Designing a minibinder against a gammaproteobacterial DUF2796 domain-containing protein

Target sequence: MRIAPYLFSAVCGFAVMPITNAHEESHGHKHHEHHEHHQHEGHRHHGAHVHGMATLDLVMDGQELMLHLQSPLMNFLGFEHQPETEQQKAIYHDMLQQLEMLDVLLTVEGSTCKAESIEIDEPFDSQGQAGHADLDVSYFVRCEQPDNITGLKINLFDVYNRLETLQVQMVLPTGQQQLELNPQRTTIRIN

Starting binder: MEERITLIIKDKETDEFKPYRDISIEEAIEKVKKYDHKGVFLKKNGEPFLFKKSKEDWLKELKQ

Folding the sequences together gives this model.
């Protein structure tokens, strides 16, 4: 015994509405146009939350090497909310342990260096809420022979495969430099 | 001797560091108040002190 159900397609309402294009010419305030600021980063770069991208600020002064790592949590955890499952909690705790090791961040070439302190800012408040879900880590490092430093090898890409680029800004005794690192270019040369 | 401050401010708009070496504590307070910044590195009498994220935290430390 077979029943053949029929689908009834009622067809067609056409609300084909022509949309009048409203052209807004907004040329307000252009007339004192000294746009001398050619920031490639505009305001959207100050938003700083780009998956796959992190920043590393590096300051060398005397025997002190100071670093600040900032990143979306996605690059390190694969998620950006407070850990909910036991697996997520384990991933988070493992990240905290790894980032407390200077060798996970970098290797200094030419000098023995020791982290005097490593400070990881809590990305979640005491109630477990994250405002921006960003990672911030500060490293205070003392080097025995700072004048012998020839390079810094970044090791993060070997540990965190979601990290694609690292924007590095350096303050050296000789001046400031910027560069971009990635898994194929992991060494900063110090001349 | 008097306290000698090396202050390194990261400008919030340009992401450039502005170093001020061997300045007085009063001068350091002025620089921290003046600039809109993301971070502050301080050395006090040649010893590293802190990387702070907020202007308020830095002013508190400098005014002690």
């Amino acid at each position: 015994m077979r029943i053949a159900p029929y689908l009834f397609s009622a067809v067609c309402g056409f609300a084909v509405m022509p949309i009048t294009n409203a052209h807004e010419e907004s040329h307000g305030h252009k007339h004192h146009e000294h746009h001398e600021h050619h920031q490639h980063e505009g305001h959207r770069h100050h938003g700083a939350h780009v998956h796959g991208m992190a920043t590393l600020d590096l300051v060398m002064d005397g025997q002190e090497l100071m670093l600040h790592l900032q990143s979306p949590l996605m690059n390190f955890l694969g998620f950006e909310h407070q850990p909910e499952t036991e697996q997520q909690k384990a991933i988070y705790h493992d990240m905290l342990q790894q980032l407390e090791m200077l060798d996970v961040l970098l290797t200094v070439e030419g000098s023995t260096c020791k982290a005097e302190s490593i400070e990881i800012d809590e990305p979640f408040d005491s109630q477990g809420q994250a405002g921006h879900a960003d990672l911030d880590v500060s490293y205070f490092v003392r080097c025995e022979q700072p004048d012998n430093i020839t390079g810094l090898k970044i090791n993060l890409f070997d540990v965190y495969n979601r990290l694609e680029t690292l924007q590095v800004q350096m303050v050296l005794p000789t001046g400031q430099q910027q560069l971009e690192l990635n898994p194929q270019r992991t060494t900063i040369r110090i001349n | 001797m008097e306290e000698r401050i090396t202050l390194i401010i990261k400008d919030k708009e340009t992401d450039e560091f502005k170093p001020y070496r061997d300045i007085s504590i009063e001068e350091a307070i002025e620089k921290v108040k003046k600039y809109d910044h993301k971070g502050v590195f301080l050395k006090k009498n040649g010893e590293p002190f802190l990387f702070k994220k907020s202007k308020e935290d830095w002013l508190k430390e400098l005014k002690q």

The site on this DUF2796 protein is a stretch of β-strands where hydrophobic side chains lie among acidic ones. At the start, binder I8 and F41 rest on target V59, with F41 also reaching target M66, and binder F17 lies against target D57, Q169 and V171. Binder K10 forms a salt bridge with target D57, R21 and K43 with target D61, and K53 with target D136.

All structures and binding effects here come from computation rather than experiment. Each mutant is compared with the working design, meaning the best one so far, and every change is to the binder.

1. The predicted verdict on E16N with K53N is reduced binding, though the mutant cannot be placed reliably on the target. E16, in strand 2, only grazes target Q169 and Q176, while loop residue K53 pairs with target D136. Losing that positive charge may matter, but the two changes cannot be separated.

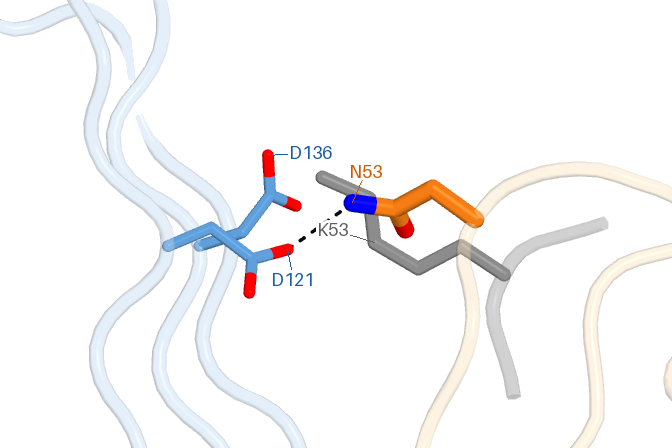
K53N near target D121 and D136, with the old side chain gray, the new one orange and target residues blue. These views use one predicted model apiece and draw its polar contacts as dashes; the text follows the consensus of the predictions, so the two can differ.

2. The L50Y mutant should bind the target more avidly than the working design. In strand 4, leucine only brushes target F140, whereas tyrosine lies against both F140 and H68. A broad ring plausibly suits these aromatic neighbors. The binder resettles, with F51 leaving target H68 and K52 replacing K53 as the partner of target D136. L50Y is carried forward.

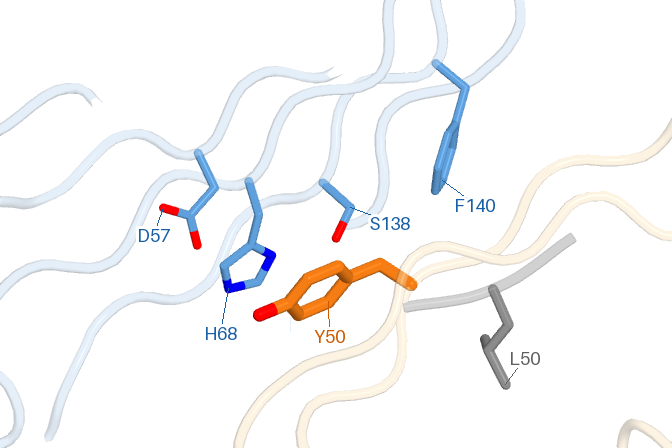
L50Y with target D57, H68, S138 and F140, the old binder overlaid on the new pose.

3. F49R renders the binder neither more nor less potent in the prediction. Both side chains at this strand 4 position merely skim target F140, which probably explains why such different chemistry has so little effect. F49 stays.

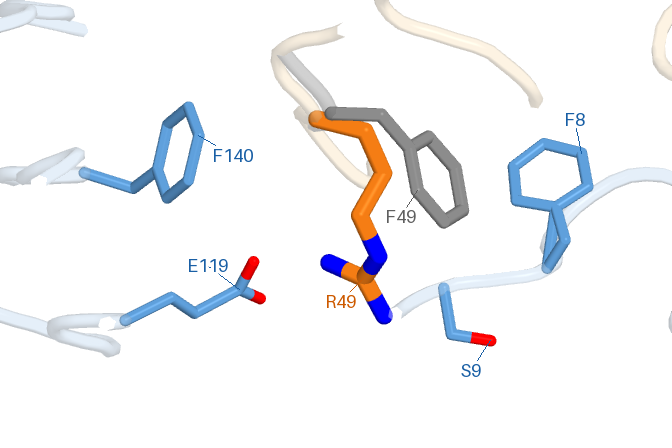
F49R near target E119 and F140, the old binder overlaid on the new pose.

4. For F17I with F51L, the computed verdict is reduced binding. In strand 2, isoleucine keeps the contacts with target D57, Q169 and V171, but the backbone hydrogen bond with target Q176 disappears as the binder moves. Position 51 makes no lasting contact either way. That makes F17I the likelier cause, although this pair cannot establish it.

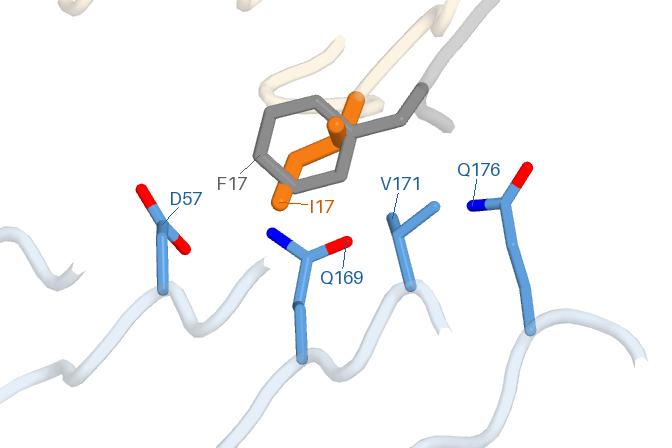
F17I among target D57, Q169, V171 and Q176.

5. The E16K/F17A mutant should bind far less avidly, and it has no trustworthy bound structure. Alanine removes the ring that covers target D57, Q169 and V171, while lysine reverses a charge at the edge of the interface. The missing ring is the more obvious suspect, but either could contribute.

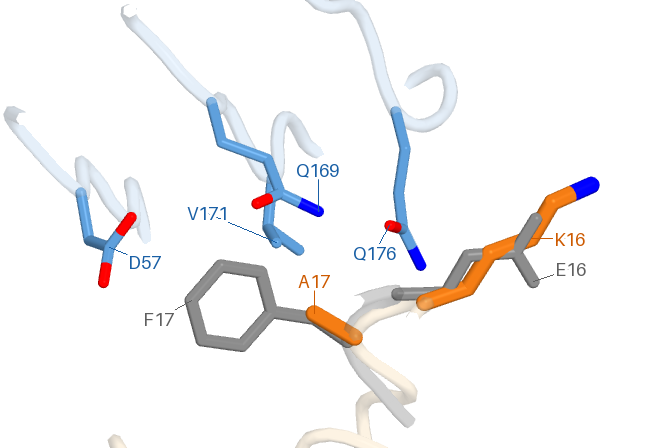
F17A and E16K near target D57, Q169, V171 and Q176, the mutant overlaid on the earlier pose.

6. F17R with K52Y is predicted to render the binder much less potent, again without a reliable placement. Arginine puts a flexible, charged side chain where a ring meets target V171, and tyrosine cannot reproduce the salt bridge from strand 4 to target D136. Both changes disturb existing contacts, so neither can be singled out.

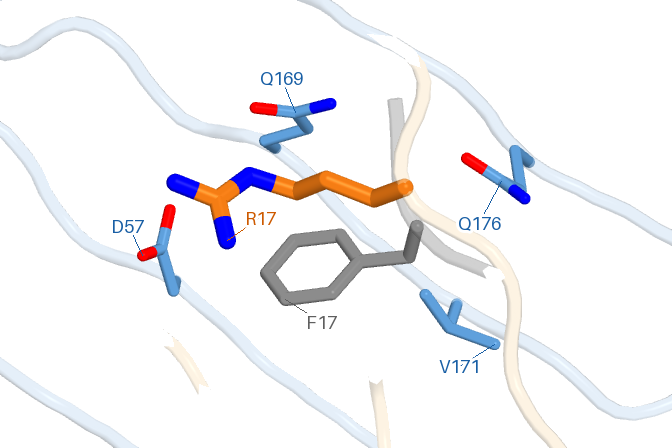
F17R near target D57, Q169, V171 and Q176, the mutant overlaid on the earlier pose.

7. The modelled verdict on E13R with Y50F is reduced binding. Loop position 13 stays clear of the target. Phenylalanine at 50 loses target H68 and only grazes target E119 and F140, while binder F51 and K53 return to their original partners. Tyrosine's hydroxyl may help seat the ring, although it has no modelled hydrogen bond in the working design and E13R could also contribute.

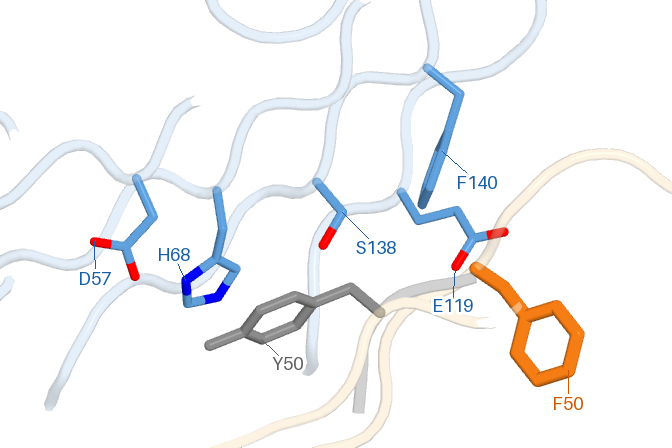
Y50F with target D57, H68, E119, S138 and F140.

8. The I8Y/D15K mutant should bind more avidly. In strand 1, tyrosine keeps isoleucine's contact with target V59 and also reaches and hydrogen-bonds to target D61. A ring with a polar tip seems well matched to a hydrophobic spot beside an acid. Position 15 loses its backbone hydrogen bond with target Q169, but binder T14 gains one with target Q178, and the K52 salt bridge to target D136 lapses. The credit belongs to the pair, and both changes are kept.

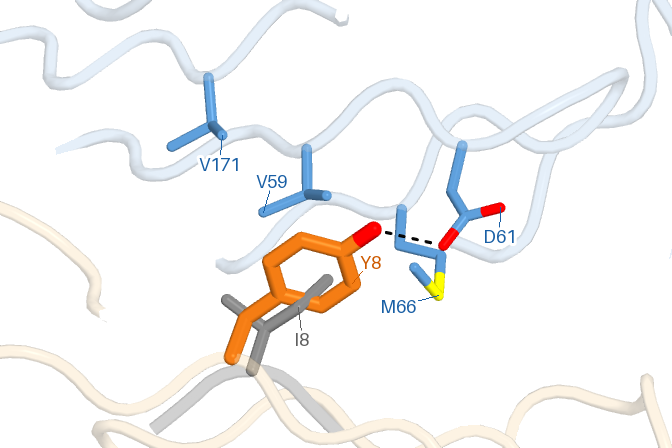
I8Y with target V59, D61, M66 and V171.

9. P48Y leaves the binder about as potent as before in the model. Tyrosine meets the same target residues as this strand 4 proline: E64, M66 and F140. Binder K52 regains its salt bridge to target D136 while K43 loses its own to target D61, so gains and losses may cancel. The change is not adopted.

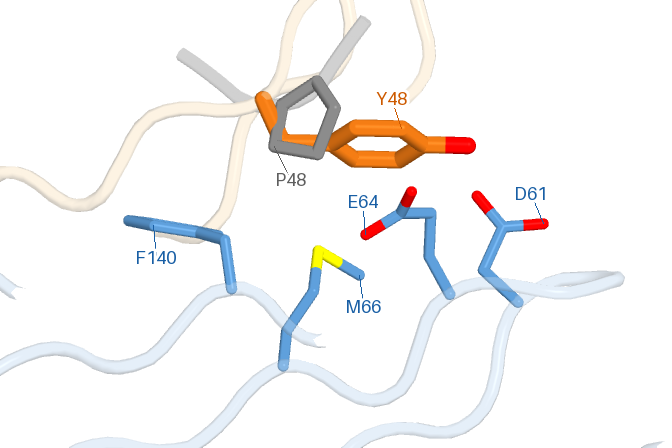
P48Y with target D61, E64, M66 and F140.

10. The predicted verdict on P48W is improved binding. Tryptophan keeps proline's contacts, extends to target D61 and hydrogen-bonds to target E64, while binder F41 gains target F140. The salt bridges trade just as they do with tyrosine, so the advantage plausibly comes from the larger ring system and its hydrogen bond. W48 joins the working design.

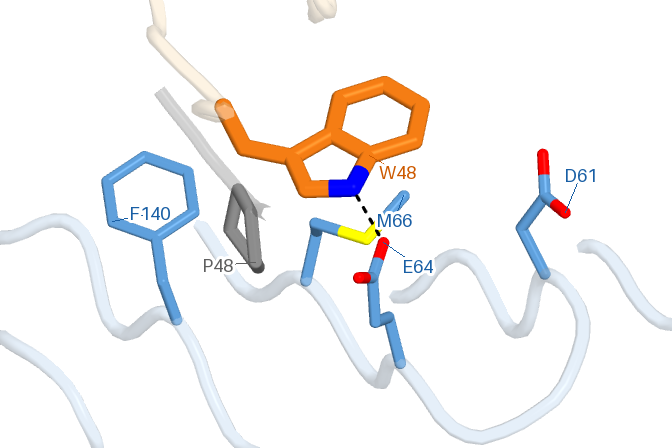
P48W with target D61, E64, M66 and F140.

11. The E13K/K52Q mutant should bind about as well as the working design. Position 13 again makes no lasting contact, and glutamine at 52 replaces the salt bridge to target D136 with a hydrogen bond. A neutral polar partner appears sufficient there, at least alongside E13K. Neither change is kept.

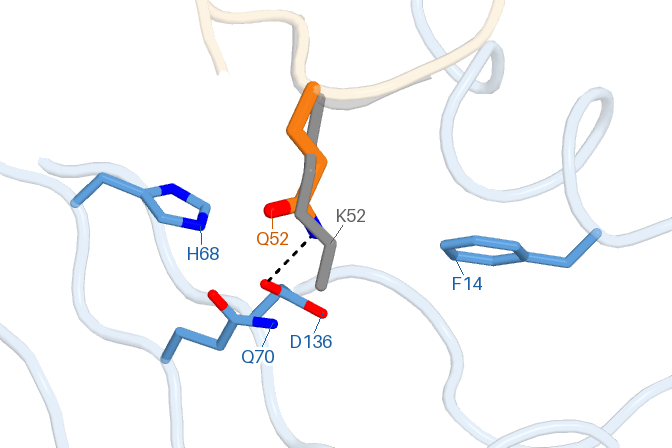
K52Q with target H68, Q70 and D136, the old binder overlaid on the new pose.

12. F49R, now alongside Y8, K15 and W48, renders the binder no more or less potent by computation. The binder shifts, yet arginine only skims target F140, as phenylalanine does. The position still looks peripheral, and F49 remains.

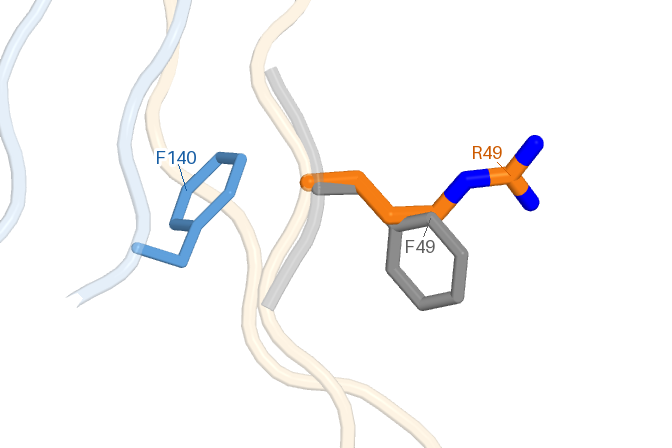
F49R beside target F140.

13. The computed verdict on Y8I with W48Y is greatly reduced binding. Isoleucine keeps target V59 but gives up V171 and D61, including the hydrogen bond. Tyrosine at 48 still meets target E64, M66 and F140, but hydrogen-bonds to D61 instead of E64. Binder T14 also loses its backbone bond with target Q178. The result fits a preference for Y8 and W48 without showing how much each contributes.

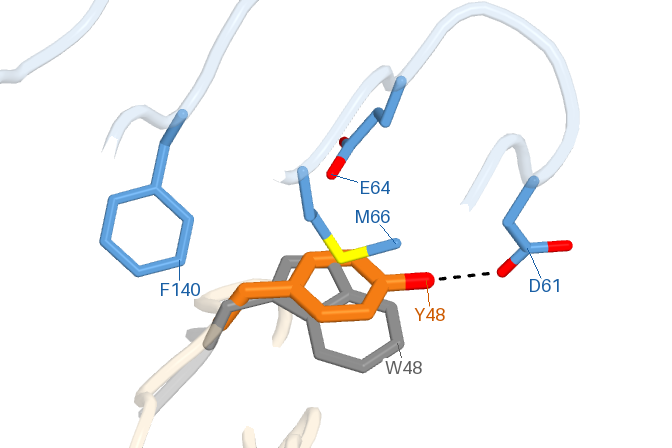
W48Y with target D61, E64, M66 and F140, the old binder overlaid on the new pose.

14. The P19A/V40L mutant should bind more avidly. Neither position, in strands 2 and 3 respectively, contacts the target steadily before or after, so their own contacts do not explain the gain. The binder does settle differently, bringing F17 onto target V59. Replacing a strand proline or adjusting internal packing might allow that. Both changes are carried forward.

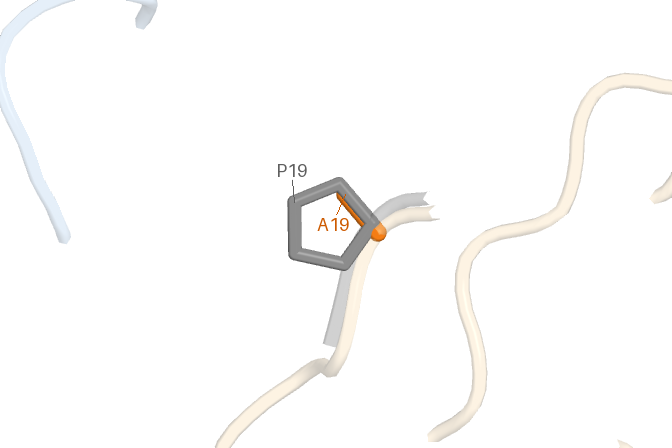
P19A, with no target residue close enough to draw.

15. F17I alone is predicted to render the binder far less potent. Isoleucine retains target Q169, V171 and the backbone bond with Q176, but loses D57 and V59. Binder T14 lets go of target Q178, and new contacts from L40 and Y50 do not compensate. With this change isolated, the inference is that hydrophobicity alone is insufficient and the broad, flat ring matters.

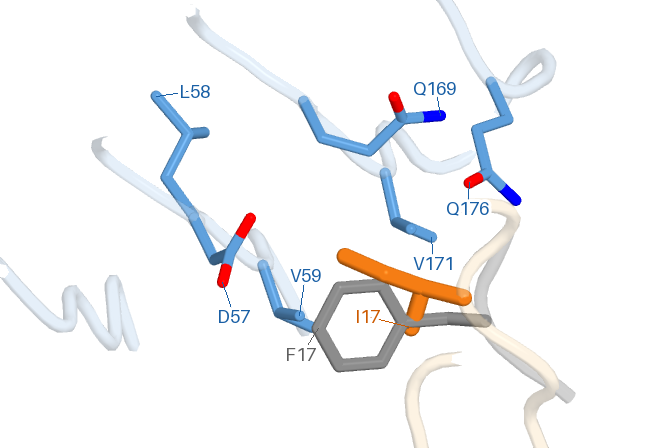
F17I among target D57, V59, Q169, V171 and Q176.

16. For F17I with D57E, the modelled verdict is greatly reduced binding. Binder position 57, in helix 2, makes no lasting target contact as either acid. Isoleucine keeps target V59 this time but again loses target D57, and the bond between binder T14 and target Q178 is again missing. F17I by itself is enough to account for a large drop.

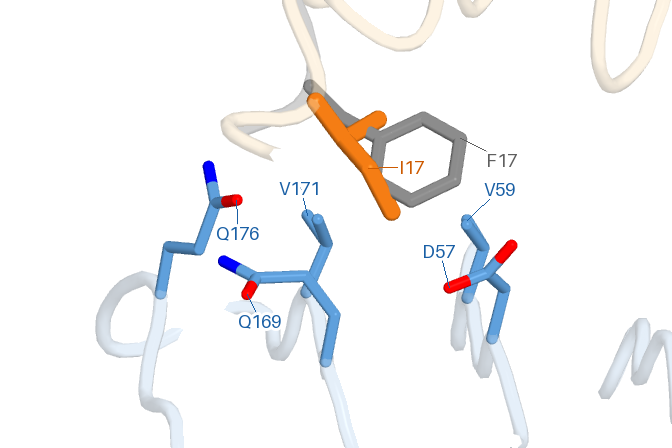
F17I with target D57, V59, Q169, V171 and Q176.

17. The E47K/F49R mutant should bind much as the working design does. In strand 4, position 47 stays off the target and position 49 still only grazes target F140, while binder W48 loses touch with target D61. Extra positive charge seems of little use without an acidic partner in reach. Neither change is adopted.

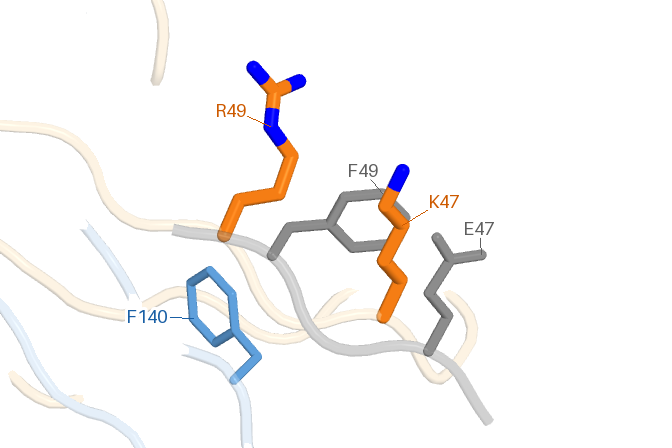
F49R and E47K near target F140.

18. W58E is expected to render the binder less potent. Neither side chain at this helix 2 position contacts the target steadily, so direct contacts offer no explanation. The binder does move, and tryptophan may support the fold in a way that a charged glutamate cannot. W58 stays.

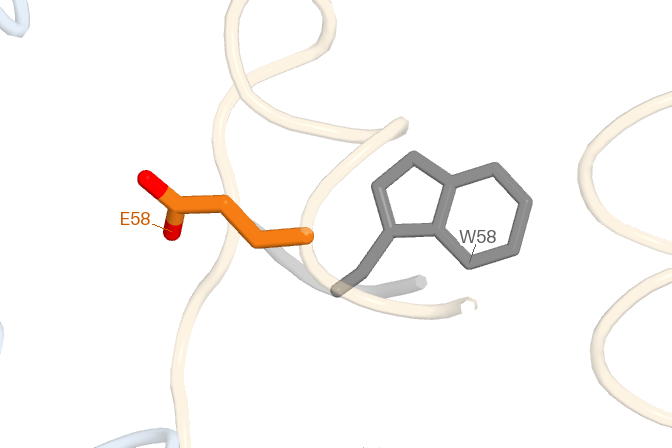
W58E, the old binder overlaid on the new pose, with no target residue close enough to draw.

The best design overall is mutant 14, which carries I8Y, D15K, P19A, V40L, P48W and L50Y. It is predicted to bind far better than the starting binder, and its interface is modelled with confidence.

Final binder: MEERITLYIKDKETKEFKAYRDISIEEAIEKVKKYDHKGLFLKKNGEWFYFKKSKEDWLKELKQ

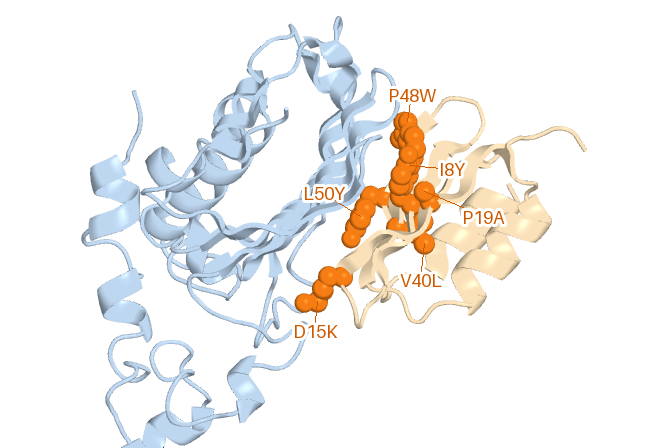
The whole final complex, with the target pale blue, the binder pale orange and side chains that differ from the start as orange spheres.

The predictions favor aromatic side chains spread across this target's strands. Binder F17 covers target D57, V59, Q169 and V171, and F41 spans target V59, M66, L67, H68 and F140. Where hydrophobic surface borders an acid, they favor rings that can also donate a hydrogen bond: Y8 at target V59 and D61, and W48 at target M66, F140 and E64. Against target H68, the preferred residue is tyrosine at 50.

Around these rings, the modelled interface pairs binder K10 with target D57, R21 with D61, K43 with E64, K52 with D136 and K55 with D121. Most of these bridges are not tested directly, and glutamine appears tolerable at 52. Backbone hydrogen bonds join binder T14 to target Q178 and F17 to target Q176.

The predictions argue most clearly against giving up the ring at 17. They also disfavor retreating from Y8 and W48 together, and replacing W58 with an acid even though it lies outside the interface. Adding positive charge at peripheral positions such as 47 and 49 brings no predicted benefit.